# Substitutions in an antibody Fv against an HK97 gp10 family phage protein

The starting design is an antibody Fv whose heavy-chain CDR-H3 lies along a strand of its target, an HK97 gp10 family phage protein from Nitrososphaerota. All structures and outcomes here are computed, and none has been measured at the bench.

Target: MKGLDDELGPLLNKLEKKIKRRRLEKNKRKEMELVPEKGFSEICEKIILPVMVEYKKFLETKEESVLLNCAIEKSQQLVKGITFELKDSNPISNYRARRITFFPRDGRVHIFEEGTLGDAHPIEASYAKNEITEELVRKRLTGLIKEYVDKLLNSLK

Starting design: VH: QVQLLESGGKLVKPGGSLRLSCAASGFTFGNRNMIWIRQAPGKGLEWISYINGDGSETIYADSLMGRFTISRDNAKNSLYLQMNSLRTEDTAVYYCARESGTSSDNWITINLGLHWGQGTLVTVSS VL: DIVMTQSPLSLPVTPGEPASISCRSSQSLLVNNVFNAFEWYLQKPGQSPQLLIYLATYRDSGVPDRFSGSGSGTDFTLKISRVEAEDAGVYYCMQSLEHPYTFGGGTKVEIK

Co-folded model of the target and the binder:
């Protein structure tokens, strides 16, 4: 797409990316089908959240926007998942946003790391509850940030 | 760094109207929920209004009785409070404040506190 | 609305001595057994409020370690291990569980 794409492409790409992102985000949350399990809230409180807060505070000193969210059951006092999301502050280029979710399933803790639109290689892993350590969470968040930075650097070429 | 600067506070007669502005800088304004909080002279803090990032959801304190309207212009990085039918009890310093994130559906944002502006004084007196 | 009850209302303190401020909420602020939606703010004379503690126990950046928050559910405490002159002002607790966010009535800390 040479002449017309150069002139109109940016606007059409912006629209297409926004539409695709909304569809992907809605579908991903439905596909996970998060369910609470005993013991996960304590892992979040004692291990995952403290590390996530530390990383969020650090990244915000570098003007990076971070969202921390819990998935809840409205009628229950249990958490179904906890996320750390690096948001791209530029709405047009939001494809660089990265998100990592910790959630319980079948007595284990699953970790799902994803980009925004059309991330062909999401990262999934599962661990026994006692394998969720501060060191593991730090390693996963550091990896998330490195991938985010790598994508940002490549987009500036 | 993050900065919020309120403006537009002045002396207004009872029954009058006034529009406050809050200029934001140092962060992506359109991604953040914003609130107005006021403090009457020598009194405590009172939350008065909320607007989410894209402006699709607004909430007001019951005590305002429909007299105030919160709005935002994300292209101008600005938050507004339109105040109508002002009363002497509306005399206060008005602060805008930024929440740490947003919530949607069954997801609750883990808030790490508010960032406050400097405040602007509204005086309602005859 | 969630009612926040703060005590004492006034707290004169000798420099170098400890101080303790209590806040009680009318309902639990503990979210899904993970965190408390609760904050402490300091408003120094002539200034806007500034964040001290979030999630009940986490100090904001730049807040001295003489400040500590504790508590969970409905009962929360802010402690200052050794009060300094710059700590004077009005301390407010706030719940951030649901809108409207509500504040305690304030505790005026005065250095004697």
């Amino acid at each position: 797409m040479k002449g017309l794409d150069d002139e109109l492409g940016p606007l059409l790409n912006k629209l297409e990316k926004k539409i695709k992102r909304r569809r992907l985000e809605k579908n991903k949350r439905k596909e996970m089908e998060l369910v609470p399990e005993k013991g996960f809230s304590e892992i979040c409180e004692k291990i995952i959240l403290p590390v996530m807060v530390e990383y969020k505070k650090f990244l915000e000193t570098k003007e990076e926007s971070v969202l921390l969210n819990c998935a809840i059951e409205k009628s229950q006092q249990l958490v179904k998942g906890i996320t750390f999301e690096l948001k791209d502050s530029n709405p047009i280029s939001n494809y660089r946003a990265r998100r990592i979710t910790f959630f319980p399933r079948d007595g284990r803790v699953h970790i799902f790391e994803e980009g925004t639109l059309g991330d062909a290689h999401p990262i999934e892993a599962s661990y026994a509850k006692n394998e969720i350590t501060e060191e593991l969470v730090r390693k996963r968040l550091t990896g998330l940030i490195k991938e985010y930075v790598d994508k940002l650097l490549n987009s500036l070429k | 760094q993050v900065q919020l600067l309120e403006s537009g506070g002045k002396l207004v007669k009872p029954g009058g109207s006034l529009r406050l502005s809050c200029a934001a800088s140092g962060f992506t304004f359109g991604n953040r929920n914003m609130i107005w909080i006021r403090q009457a002279p020598g009194k405590g803090l009172e939350w008065i209004s909320y607007i989410n990032g894209d402006g699709s959801e607004t909430i007001y304190a019951d005590s305002l009785m429909g007299r105030f309207t919160i709005s935002r212009d994300n292209a101008k990085n600005s938050l507004y409070l339109q105040m109508n039918s002002l009363r002497t009890e509306d005399t206060a310093v008005y602060y805008c404040a930024r929440e740490s994130g947003t919530s949607s559906d069954n997801w609750i944002t883990i808030n790490l506190g508010l960032h406050w502006g400097q405040g602007t004084l509204v005086t309602v007196s005859s | 609305d969630i009612v926040m009850t703060q005590s004492p209302l006034s707290l004169p303190v000798t420099p170098g001595e400890p101080a303790s401020i209590s806040c009680r909420s009318s309902q639990s602020l503990l979210v899904n057994n993970v965190f408390n939606a609760f904050e402490w703010y300091l408003q120094k004379p002539g200034q806007s409020p500034q964040l001290l503690i979030y999630l009940a126990t986490y100090r904001d950046s730049g807040v001295p370690d003489r400040f500590s928050g504790s508590g969970s559910g409905t009962d929360f405490t802010l402690k200052i291990s050794r009060v300094e002159a710059e700590d004077a002002g009005v301390y407010y607790c706030m719940q951030s569980l649901e809108h409207p966010y509500t504040f305690g009535g304030g505790t005026k800390v005065e250095i004697k």

Numbering is sequential along each chain. Antibody residues carry HC (heavy chain) or LC (light chain), and unmarked residues are the target's.

In CDR-H3, HC Asn106, Ile108 and Ile110 form backbone hydrogen bonds with Ile72, Cys70 and Leu68. HC Trp107 covers the strand around Ala71, while HC Leu112 rests on a helix at Val53, Lys56 and Lys57. CDR-L1 reaches Ser41 and Val79, and salt bridges join HC Arg32 to Glu60 and LC Asp60 to Lys57. Each design is compared with the parent, the best design so far.

## Design 1

What does HC W107T/T109V with LC L55F do?

It comes out behind in the prediction, with no reliable pose. In the parent, HC Trp107 touches Leu34, Asn69, Cys70, Ala71 and Thr83, HC Thr109 hydrogen-bonds to Asn69, and LC Leu55 grazes the helix. Losing the broad ring and the HC Thr109 hydroxyl could both matter, but the three substitutions cannot be separated.

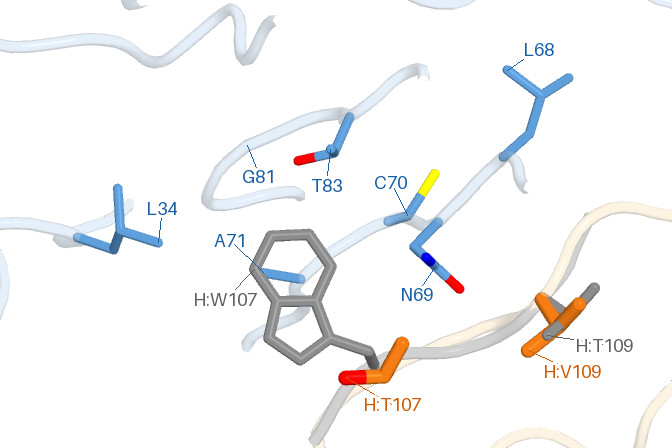
HC W107T/T109V near Asn69 and Ala71, with old side chains gray, new ones orange and target residues blue. Here and below, any dashes link polar atoms that lie close in one sampled model; the discussion ignores those that don't recur across predictions.

## Design 2

How does LC L30T, in CDR-L1, fare?

It brings a large predicted gain and becomes the parent. The leucine only brushes Gln77, and threonine makes no lasting contact, so local contacts do not explain the result. HC Trp107 now also reaches Gly81 and Ile82, which may reflect a better-seated Fv.

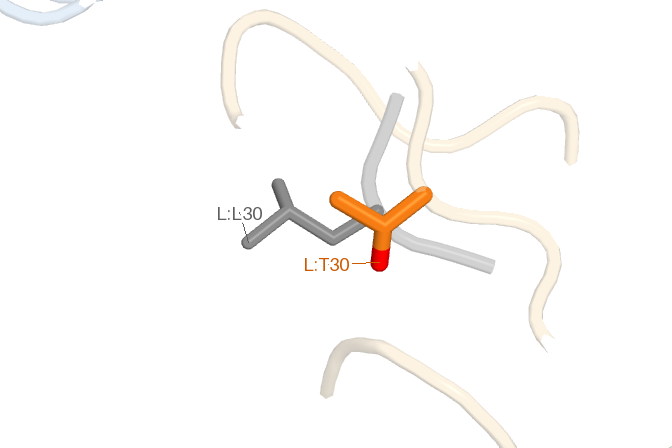
LC L30T, with no target residue near enough to draw.

## Design 3

What follows from HC W107L?

The modelled interaction gets weaker. Leucine keeps Asn69 and Ala71 but gives up Leu34, Cys70, Gly81, Ile82 and Thr83. Hydrophobicity alone seems insufficient: the flat indole spans neighbouring strands as leucine cannot.

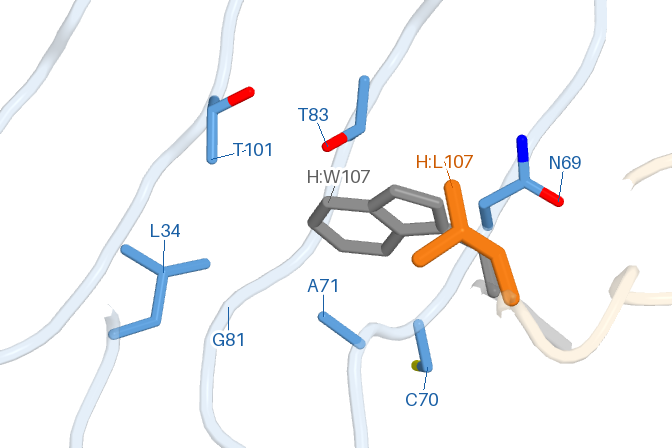
HC W107L beside Asn69, Ala71 and Thr83.

## Design 4

What happens with HC I110V and LC N32G?

The pair comes out ahead in the prediction and is carried forward. HC Val110 keeps Leu49 and Leu68, loses Cys70 and adds a backbone hydrogen bond to Lys56. LC Gly32 sheds the asparagine's packing on Ile72, Leu78 and Val79 but holds its backbone bond to Ser41, and LC Val34 gains Leu49. Glycine may let CDR-L1 settle closer, though neither substitution is tested alone.

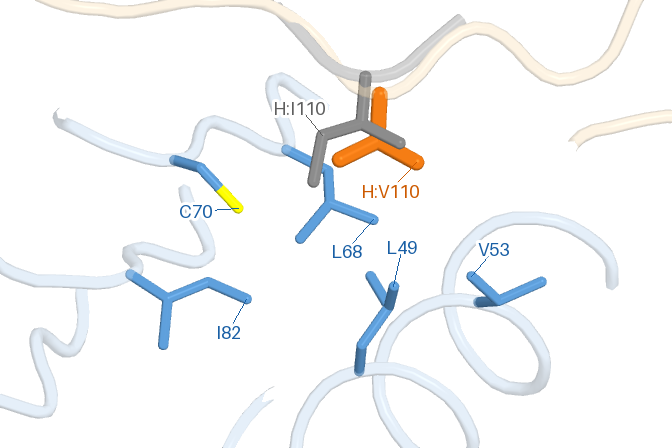
HC I110V among Leu49, Leu68 and Cys70.

## Design 5

How does the helix face respond to HC L112Y with LC Y54F/L55I?

The predicted loss is large. LC Phe54, in the framework, still touches Val53 and Lys57, and LC Ile55 remains marginal. HC Tyr112, however, loses Lys57, which trades its salt bridge with LC Asp60 for a hydrogen bond to the LC Arg59 backbone. The larger ring may displace this lysine, although the other substitutions could contribute.

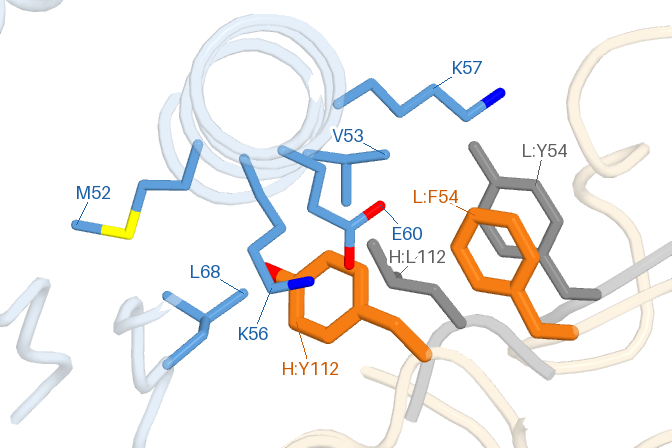
HC L112Y and LC Y54F near Val53, Lys56 and Lys57.

## Design 6

What is the effect of HC F27L, in CDR-H1?

The prediction is essentially unchanged, and the parent stays. Phenylalanine skims Glu63, whereas leucine lies against Glu64 and Ser65, and HC Thr28 loses Ser89. These peripheral contacts appear interchangeable.

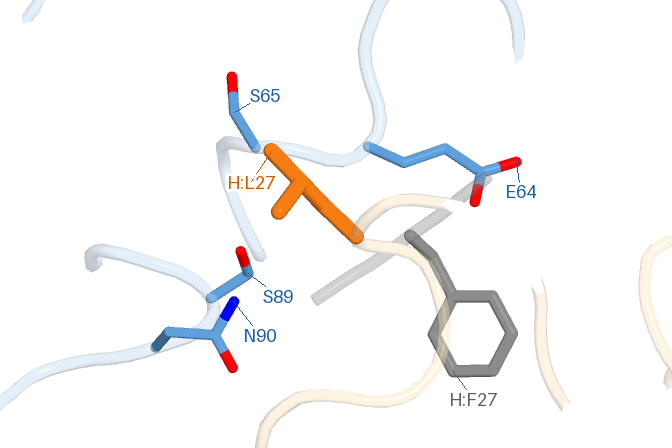
HC F27L near Glu64, Ser65 and Ser89, with the old binder laid onto the new pose.

## Design 7

Where does HC W107N/T109Q/V110F leave the design?

It falls far behind in the prediction. HC Asn107 hydrogen-bonds to Glu31 but retains only Asn69 from the tryptophan's patch. HC Gln109 loses the hydrogen bond to Asn69. HC Phe110 touches more residues, yet loses the backbone bonds to Leu68 and Lys56. Together they probably loosen the loop's hold on the strand.

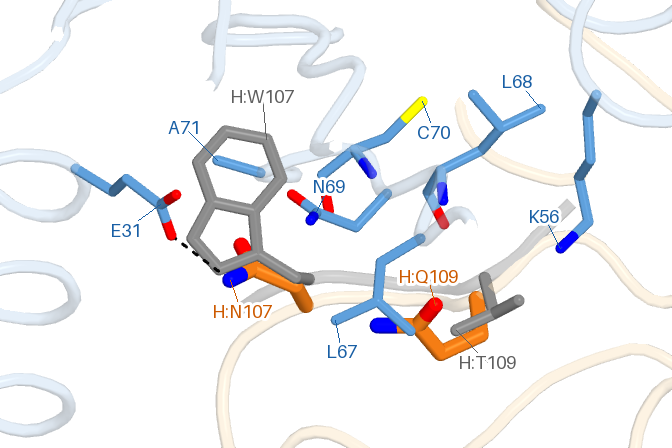
HC W107N/T109Q near Glu31, Leu68 and Asn69.

## Design 8

What does LC D60E, in CDR-L2, change?

Predicted binding stays about level, so the aspartate remains. Glutamate preserves the salt bridge with Lys57, suggesting that charge matters more than length here. Elsewhere, LC Tyr58 gains Pro50, while HC Arg32 comes near the like-charged Lys56.

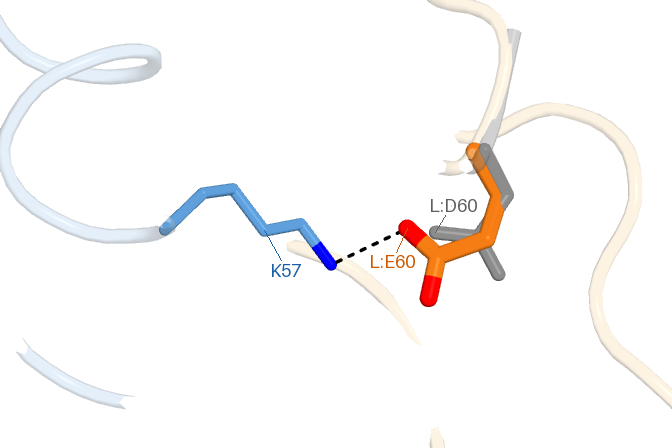
LC D60E beside Lys57.

## Design 9

What comes of HC V110Y?

It is expected to hurt badly, and no dependable pose emerges. Valine sits against Leu49 and Leu68 while pairing its backbone with the strand. Tyrosine probably crowds this site and brings a hydroxyl into nonpolar surroundings.

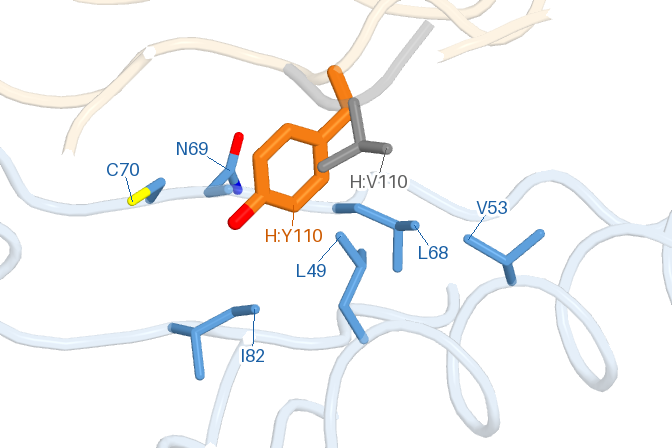
HC V110Y near Leu49, Leu68 and Ile82.

## Design 10

How does HC V110I/L112I with LC G32N compare?

The modelled interaction gets much weaker. HC Ile110 adds Asn69, Cys70 and Ile82 but drops the bond to Lys56. LC Asn32 packs on Ile72 and Gln77 through Val79, while LC Val34 loses Leu49. HC Ile112 has the same partners as leucine. The contacts do not explain so large a loss. This is design 2 plus HC L112I, so both undoing design 4 and the isoleucine's branching near the backbone may contribute.

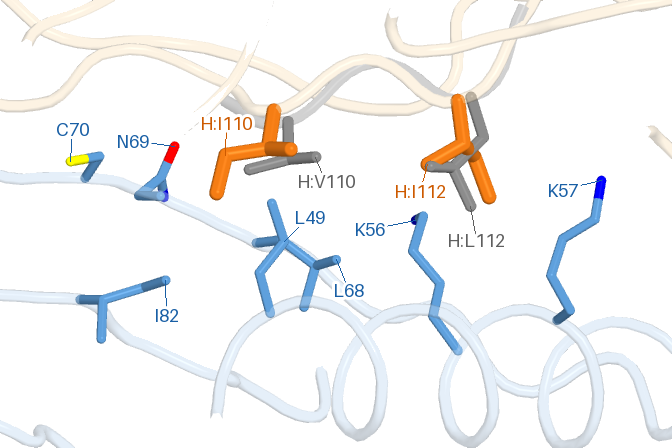
HC V110I/L112I near Leu49, Lys56, Lys57 and Leu68.

## Design 11

What does HC L112F do alone?

It produces a large predicted loss. The ring keeps Val53 and Lys56 but exchanges Lys57 for Leu68. As in design 5, the LC Asp60 salt bridge disappears, and new hydrogen bonds to Lys57, Glu63 and Ser89 do not compensate. With isoleucine also in a losing design, this site seems to prefer leucine's particular shape.

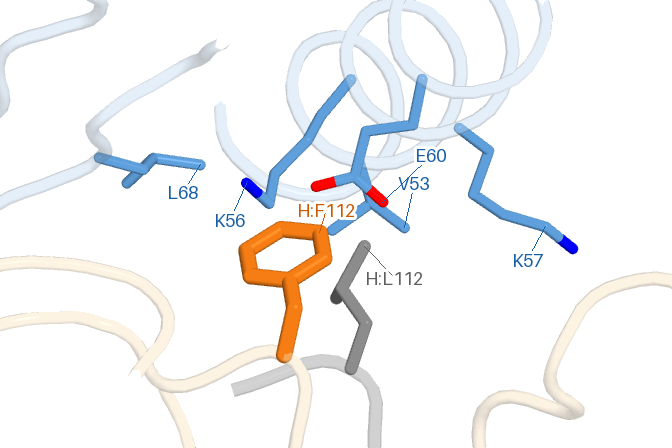
HC L112F among Val53, Lys56, Lys57 and Leu68.

## Design 12

What happens when LC S61E adds an acid to CDR-L2?

The prediction hardly moves, and the parent is kept. Serine is only just within reach of Lys57, and glutamate forms no steady contact. HC Thr109 gains a backbone bond to Asn69, while LC Val34 loses Leu49. A nearby charge seems to offer little unless it actually pairs.

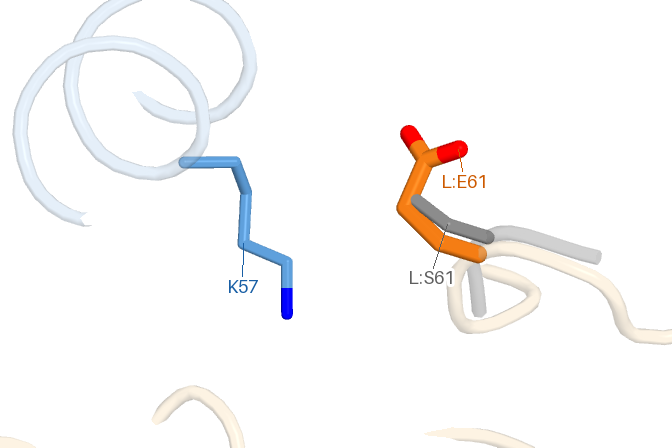
LC S61E near Lys57.

## Design 13

How does CDR-L1 fare with LC N33Y/V34F?

The pair is expected to hurt. LC Tyr33 turns glancing contacts into packing on Gln77 and Leu78. LC Phe34 adds Glu45, Cys70 and Ile82 but loses Ser41. The extra contacts bring no benefit, perhaps because one or both rings crowd the space between helix and strand.

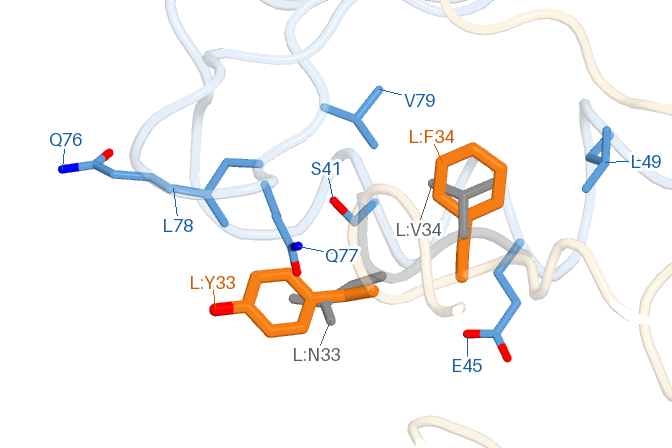
LC N33Y/V34F near Glu45, Leu49, Gln77 and Leu78.

## Design 14

What results from HC R32K/I108Y/V110I?

The modelled interaction gets stronger, making this the new parent. HC Lys32 replaces the Glu60 salt bridge with a hydrogen bond to Ser65. HC Tyr108 keeps the backbone bond to Cys70 and packs there instead of on Ile72. HC Ile110 gives up Lys56 but reaches Asn69, Cys70 and Ile82. LC Gly32 also gains a backbone bond with Val79, and LC Tyr58 meets Pro50. Closer packing along the strand is plausible, but no single substitution earns the credit, especially as HC V110I also appears in design 10.

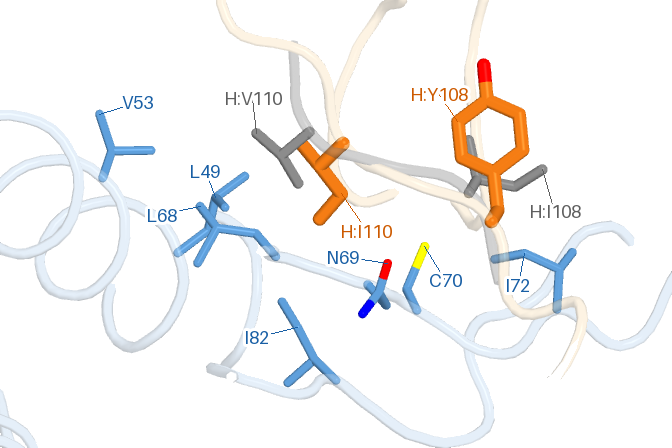
HC I108Y/V110I near Leu49, Cys70, Ile72 and Ile82.

## What this target wants

Design 14 is the best overall and is far ahead of the start in the prediction. It carries HC R32K/I108Y and LC L30T/N32G, with HC position 110 back at isoleucine.

Its sequence: VH: QVQLLESGGKLVKPGGSLRLSCAASGFTFGNKNMIWIRQAPGKGLEWISYINGDGSETIYADSLMGRFTISRDNAKNSLYLQMNSLRTEDTAVYYCARESGTSSDNWYTINLGLHWGQGTLVTVSS VL: DIVMTQSPLSLPVTPGEPASISCRSSQSLTVGNVFNAFEWYLQKPGQSPQLLIYLATYRDSGVPDRFSGSGSGTDFTLKISRVEAEDAGVYYCMQSLEHPYTFGGGTKVEIK

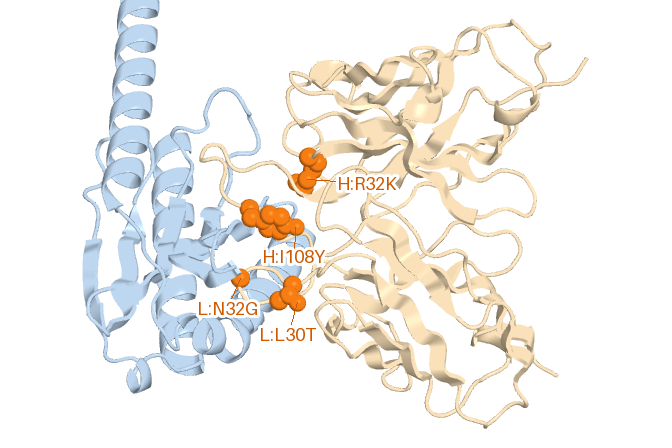
The final complex, with the target pale blue, the binder pale orange and side chains that differ from the start as orange spheres.

The predictions favor a CDR-H3 whose backbone pairs with Leu68 and Cys70. They favor tryptophan at HC 107 to span the strands, threonine at HC 109 facing Asn69, and valine or isoleucine at HC 110 against Leu49. Tyrosine suits HC 108, at least in combination.

On the helix, they favor leucine at HC 112 and either acid at LC 60 opposite Lys57. The best design also keeps LC Phe35 on Leu49 and Cys70, and LC Tyr54 and Tyr58 on Val53. In CDR-L1, compact residues do best: threonine at LC 30 and, on less direct evidence, glycine at LC 32 and valine at LC 34.

The predictions argue against shrinking HC Trp107, placing rings at HC 110 or 112, and enlarging LC 33 and 34 together. Additional contacts help little when the side chain making them fits poorly.